Reading the interface of a thioredoxin minibinder

The target is a thiol reductase thioredoxin from Globicatella. The binder, a 91-residue minibinder, meets it at a site made of loops and neighboring stretches of helix.

Target sequence: MNEIETYLEQIKVFEEISPVKGIELLEQEGTIIYIGRKTCPYCRRFVNKLNKVAQEHQYKIYLIDSESEEYDFKDIQSFREQFNIPTVPGFLVKQASGVAVRCDSSMTEKEIVQMIEEK

Starting binder: SEEEDRTLAMRIMQSVKDVIQPDPNSPEFKELMSPEGKEIVRRKFEELLPLVRYYRRLGYSREEIKRIISRYAEAFFRALKERLREIVRRR

The binder's first helix lies across the target's Phe73, Arg80 and Arg37. The following loop reaches target Tyr42 and Thr87, the second helix also touches Thr87, and the fourth faces target Glu69. All structures and outcomes here are computed predictions, untested by experiment.

Each candidate mutates the incumbent, the best binder so far, and is compared with it. Mutations carry forward only when their candidate becomes the incumbent.

Q: The binder's loop residue Gln21 hydrogen bonds to target Thr87 and, through its backbone, to Tyr42. Where is Q21I predicted to stand against the incumbent?

A: Behind it. The candidate cannot be placed reliably on the target. Isoleucine has no side-chain group for hydrogen bonding, which may matter in this sequence context, but the cause is uncertain.

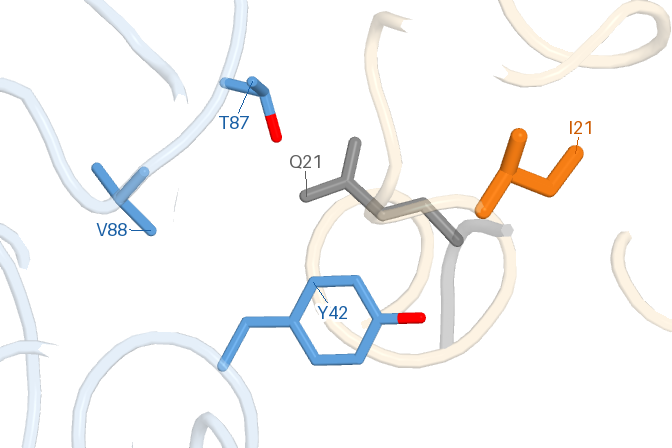
Q21I beside target Tyr42, Thr87 and Val88, with the old side chain gray, the new one orange and target residues blue. These views use one predicted model apiece and draw its polar contacts as dashes; the discussion ignores those that don't recur across predictions.

Q: Asp18, on the binder's first helix, forms a salt bridge with target Arg80 and rests against Val88. Is D18K expected to increase affinity?

A: No, a decrease is expected, and no dependable binding arrangement emerges. Lysine reverses the charge near the target's Arg80 and Arg37, probably turning attraction into repulsion.

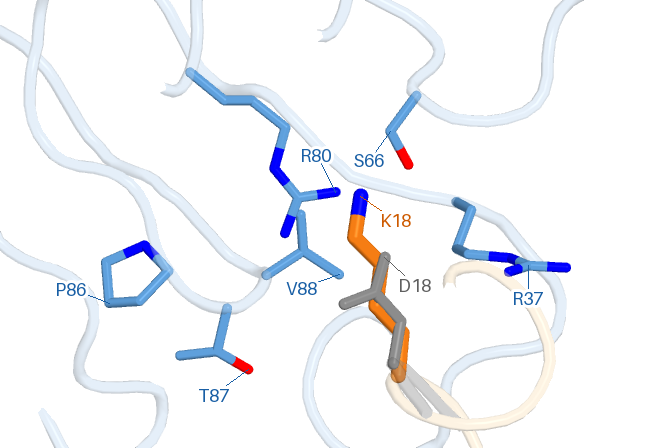
D18K laid onto the earlier pose, among target residues including Arg37, Arg80 and Val88.

Q: Arg11, on the same helix, hydrogen bonds to the backbone of target Ser68 and lies against Phe73. Would R11K strengthen the predicted grip?

A: No, it stays roughly where it was. Lys11 keeps the Phe73 contact and trades the hydrogen bond for a salt bridge with target Glu69. The binder's Arg62 loses its own bridge to Glu69, while its Met33 meets target Pro86. These exchanges may simply cancel.

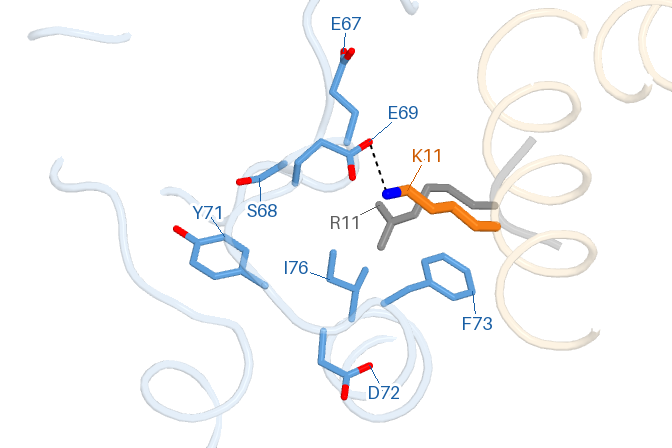
R11K with nearby target residues, including Ser68, Glu69 and Phe73.

Q: In the binder's loop, Asp23 touches target Tyr42 and makes a backbone hydrogen bond to it, while Asn25 hydrogen bonds to target Asp104 and Ser106. Where does D23T with N25H stand in predicted binding?

A: Level with the incumbent. Thr23 has no lasting contact, and His25 only grazes Asp104. The binder's Gln21 trades its hydrogen bonds for packing against target Thr87, and its Val19 shifts from target Thr39 to Cys40. The loop's polar contacts seem replaceable.

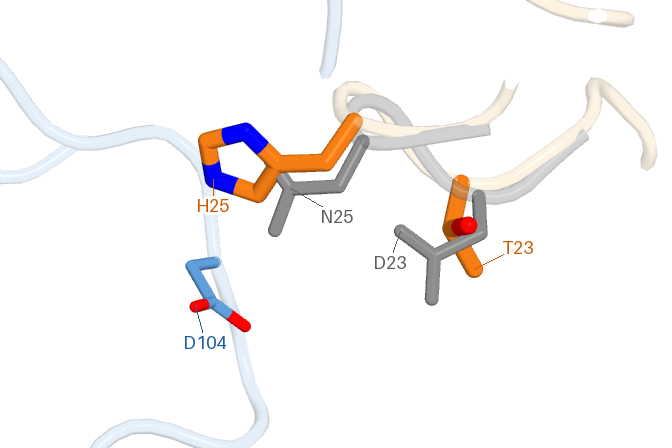
D23T and N25H near target Asp104, with the old binder laid onto the new pose.

Q: Lys66, on the binder's fourth helix, forms a salt bridge with target Glu69. Is K66R expected to raise affinity?

A: No change is expected. Arg66 keeps the charge and the bridge, which probably explains the tie. Elsewhere, the binder's Arg11 gains a hydrogen bond to the backbone of target Glu67, while its Val19 and Asp23 release target Thr39 and Tyr42.

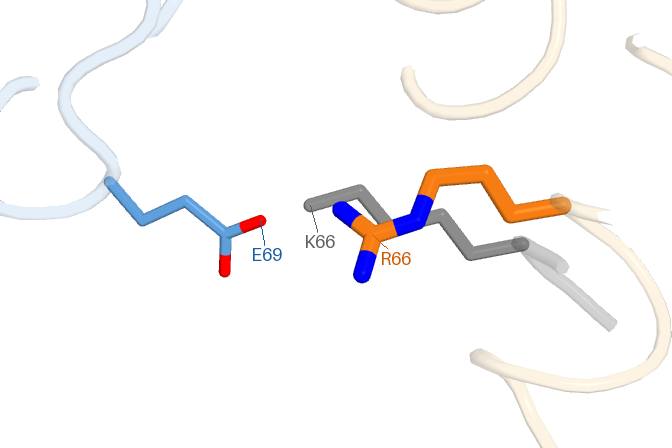
K66R beside target Glu69.

Q: Gln14, on the binder's first helix, leans against target Arg80. Would Q14N tighten the modelled grip?

A: No, it weakens it, and the binder's placement becomes uncertain. Asparagine keeps the amide but is one carbon shorter, so reach may matter here.

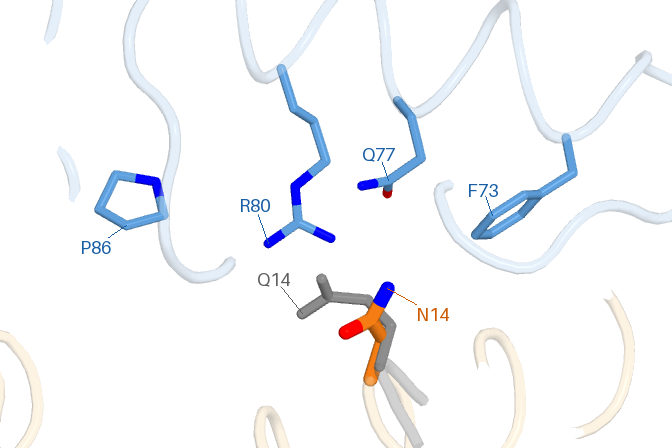
Q14N with target Phe73, Gln77, Arg80 and Pro86.

Q: The binder's Gln21 hydrogen bonds to target Tyr42 and Thr87, and Phe29, on its second helix, rests on that same threonine. Where is Q21Y with F29N predicted to stand?

A: Behind the incumbent, with no trustworthy pose. Replacing a broad nonpolar ring with a small amide could cost useful packing, but the new tyrosine may be responsible too.

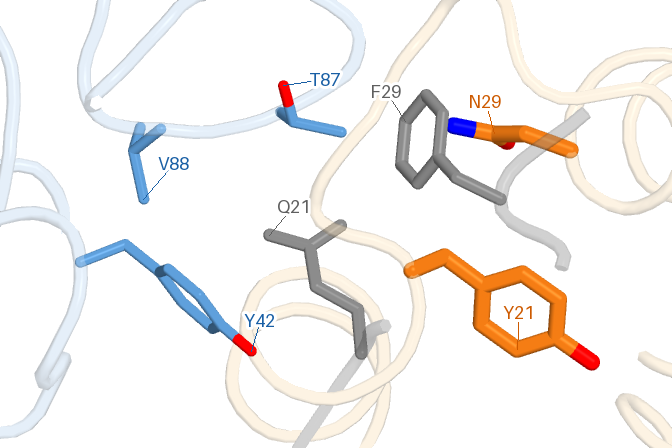
Q21Y and F29N with target Tyr42, Thr87 and Val88.

Q: Arg62, on the binder's fourth helix, makes a salt bridge with target Glu69. Is R62K expected to increase affinity?

A: No, it is expected to stay about the same. Lys62 remains positive but only brushes Glu69, suggesting that this particular bridge contributes little.

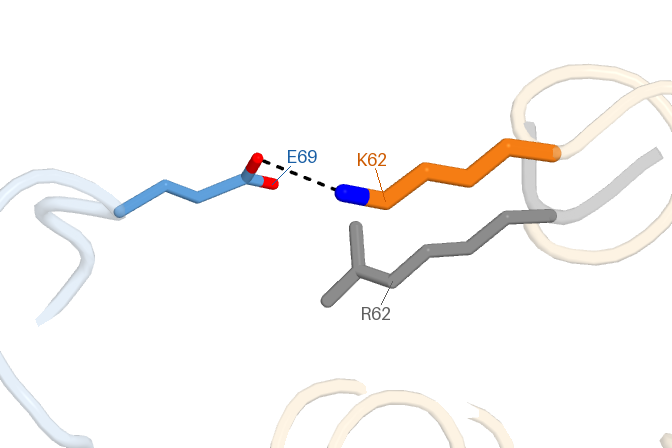
R62K beside target Glu69.

Q: The binder's loop residue Asp23 meets target Tyr42 through packing and a backbone hydrogen bond. Would D23I strengthen the predicted hold?

A: No, it is roughly unchanged. Ile23 makes no persistent contact, and the binder's Asn25 loses its bond to target Ser106. Binder residues Gln21 and Met33 gain packing against target Thr87 and Pro86, respectively. As with threonine, the aspartate appears dispensable.

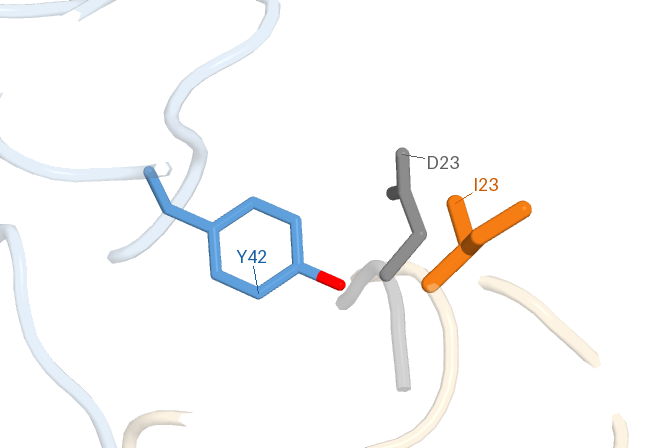
D23I beside target Tyr42.

Q: Val19, on the binder's first helix, touches target Thr39, and Gln21 in its loop hydrogen bonds to target Tyr42 and Thr87. Where does V19E with Q21V fall in computed binding?

A: Level with the incumbent. Glu19 skims target Arg37 and Thr39, and Val21 hardly reaches Thr87. The binder's Asp23 and Pro24 leave Tyr42, but its Pro22 settles there and makes a backbone hydrogen bond to Thr87, while its Gln14 meets target Phe73. This rearrangement may offset the losses.

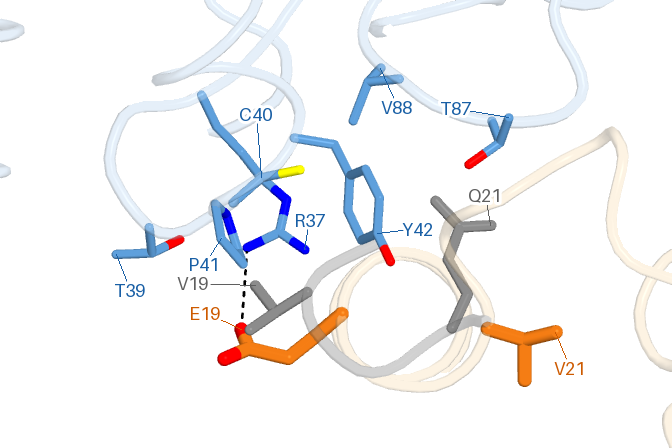
V19E and Q21V among target residues including Arg37, Thr39, Tyr42 and Thr87.

Q: The binder's Asp18 pairs with target Arg80 and touches Val88 from the first helix. Is D18E expected to increase affinity?

A: Yes, a large increase is expected, and this candidate becomes the incumbent. Glu18 keeps those contacts and adds a salt bridge to target Arg37. The binder's Gln14 also gains hydrogen bonds to target Gln77 and Arg80. The extra carbon probably lets the acid reach both arginines.

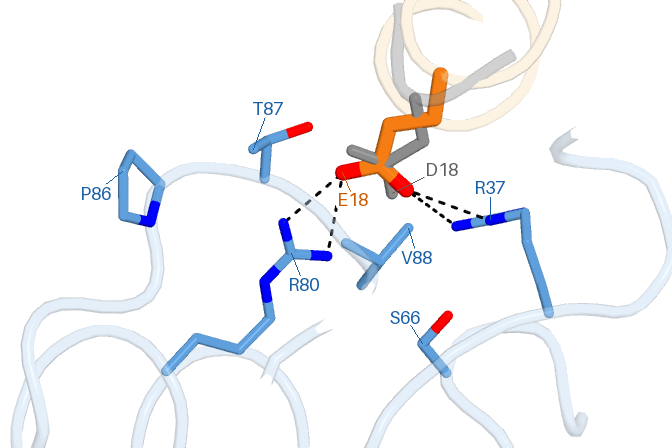
D18E among target residues including Arg37, Arg80 and Val88.

Q: The binder's Glu18 now bridges target Arg37 and Arg80, while Pro24 in its loop sits against target Tyr42 and Thr87. Would E18L with P24A strengthen the predicted grip?

A: No, it weakens it greatly, leaving no reliable pose. Leucine cannot form salt bridges, a likely cause given the other results at position 18. Losing proline may also loosen the loop, and the effects cannot be separated.

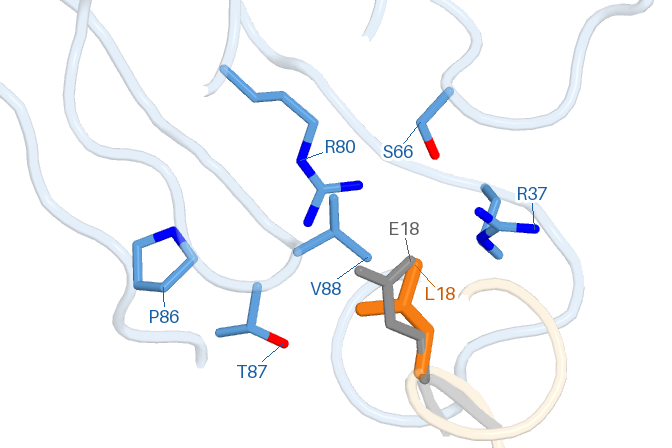
E18L laid onto the earlier pose, near target residues including Arg37, Arg80 and Val88.

Q: The binder's Gln14 touches target Phe73 and hydrogen bonds to Gln77 and Arg80, while Met33, on its second helix, grazes target Pro86. Where is Q14R with M33I predicted to stand?

A: Far behind the incumbent, and its position on the target is unresolved. Arginine brings bulk and positive charge close to the target's own arginines, which could be disruptive, although M33I may share the blame.

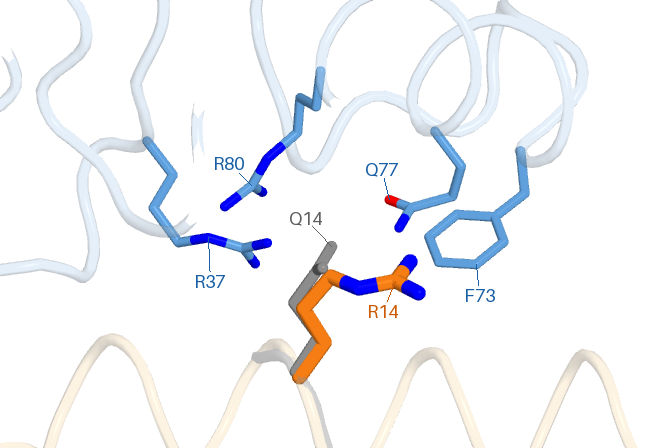
Q14R laid onto the earlier pose, with target Arg37, Phe73, Gln77 and Arg80.

Q: The binder's Gln21 still hydrogen bonds to target Tyr42 and Thr87, whereas Tyr72, on its fourth helix, has no stable target contact. Is Q21I with Y72E expected to increase affinity?

A: Yes, a large increase is expected, and both mutations join D18E in the new incumbent. Neither new residue holds a contact with the target. The binder's Pro22 gains packing against target Tyr42, and its Phe29 against target Pro86. Binder Ser15 now bonds to target Arg37 through its backbone instead of its side chain, binder Gln14 loses its bond to target Arg80, and binder Val19 leaves target Thr39.

These shifts do not clearly explain so large a gain. Q21I alone is unfavorable in the starting design, so the difference may come from Y72E, from the presence of Glu18, or from the combination.

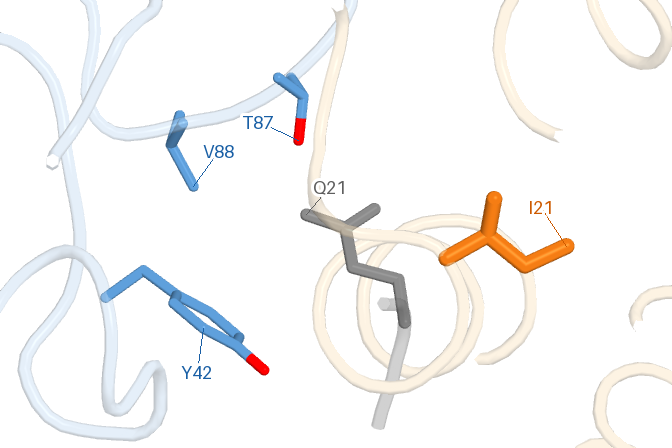
Q21I with target Tyr42, Thr87 and Val88.

Q: Asn25 in the binder's loop now only brushes target Asp104, while Phe29 on its second helix covers target Pro86 and Thr87. Would N25T with F29A strengthen the modelled grip?

A: No, it weakens it sharply. Neither replacement keeps a steady contact, and the binder's Glu18 loses its packing against target Val88, though its Pro24 picks up Pro86. The missing ring is the likelier cause, since Asn25 makes so little contact, but neither mutation is tested alone.

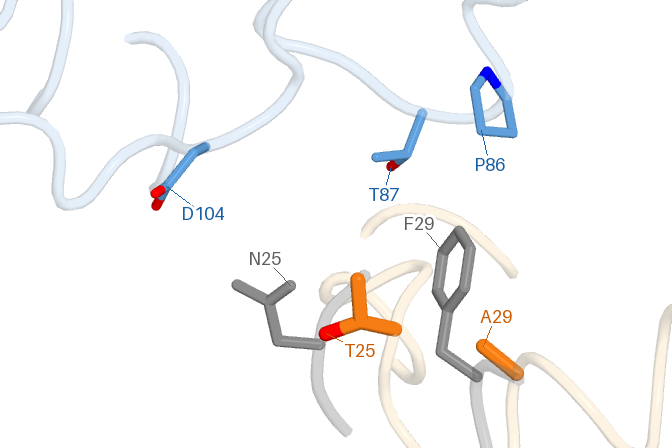
N25T and F29A with target Pro86, Thr87 and Asp104.

Q: Met10, on the binder's first helix, lies against target Phe73, and the binder's Phe29 against target Pro86 and Thr87. Where does M10F with F29E stand in predicted binding?

A: Far behind the incumbent, with no convincing placement. Glutamate probably suits the nonpolar face of Pro86 poorly, and a rigid ring at position 10 may crowd Phe73. Either could account for the drop.

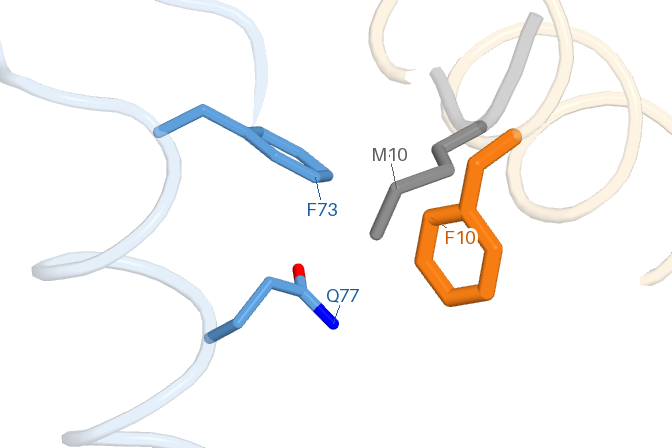
M10F with target Phe73 and Gln77.

The best design overall carries D18E, Q21I and Y72E. It has a confidently modelled interface and is predicted to bind far better than the start.

Final binder: SEEEDRTLAMRIMQSVKEVIIPDPNSPEFKELMSPEGKEIVRRKFEELLPLVRYYRRLGYSREEIKRIISREAEAFFRALKERLREIVRRR

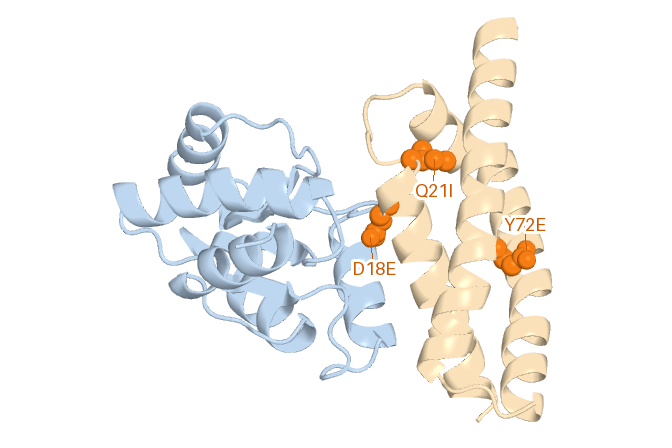
The final complex, with the target pale blue, the binder pale orange and the side chains from D18E, Q21I and Y72E as orange spheres.

The predictions most clearly favor glutamate at binder position 18, an acid long enough to pair with both Arg37 and Arg80 of the target. They also favor keeping the binder's Gln14, whose amide reaches target Gln77, and its Phe29, whose ring covers target Pro86 and Thr87, although the evidence for Phe29 comes only from paired mutations. Ile21 and Glu72 are favored together in a binder that has Glu18, for reasons that remain unclear.

Around this core, the binder's Thr7, Met10 and Arg11 pack against target Phe73, its Ser15 and Lys17 hydrogen bond to target Arg37 and Pro86, and its Pro22 and Pro24 rest on target Tyr42 and Thr87. Binder positions 11, 62 and 66 accept either lysine or arginine, and position 23 tolerates threonine or isoleucine. The predictions argue against a positive or nonpolar side chain at 18, a shorter or positive one at 14, and a small or polar replacement for the ring at 29.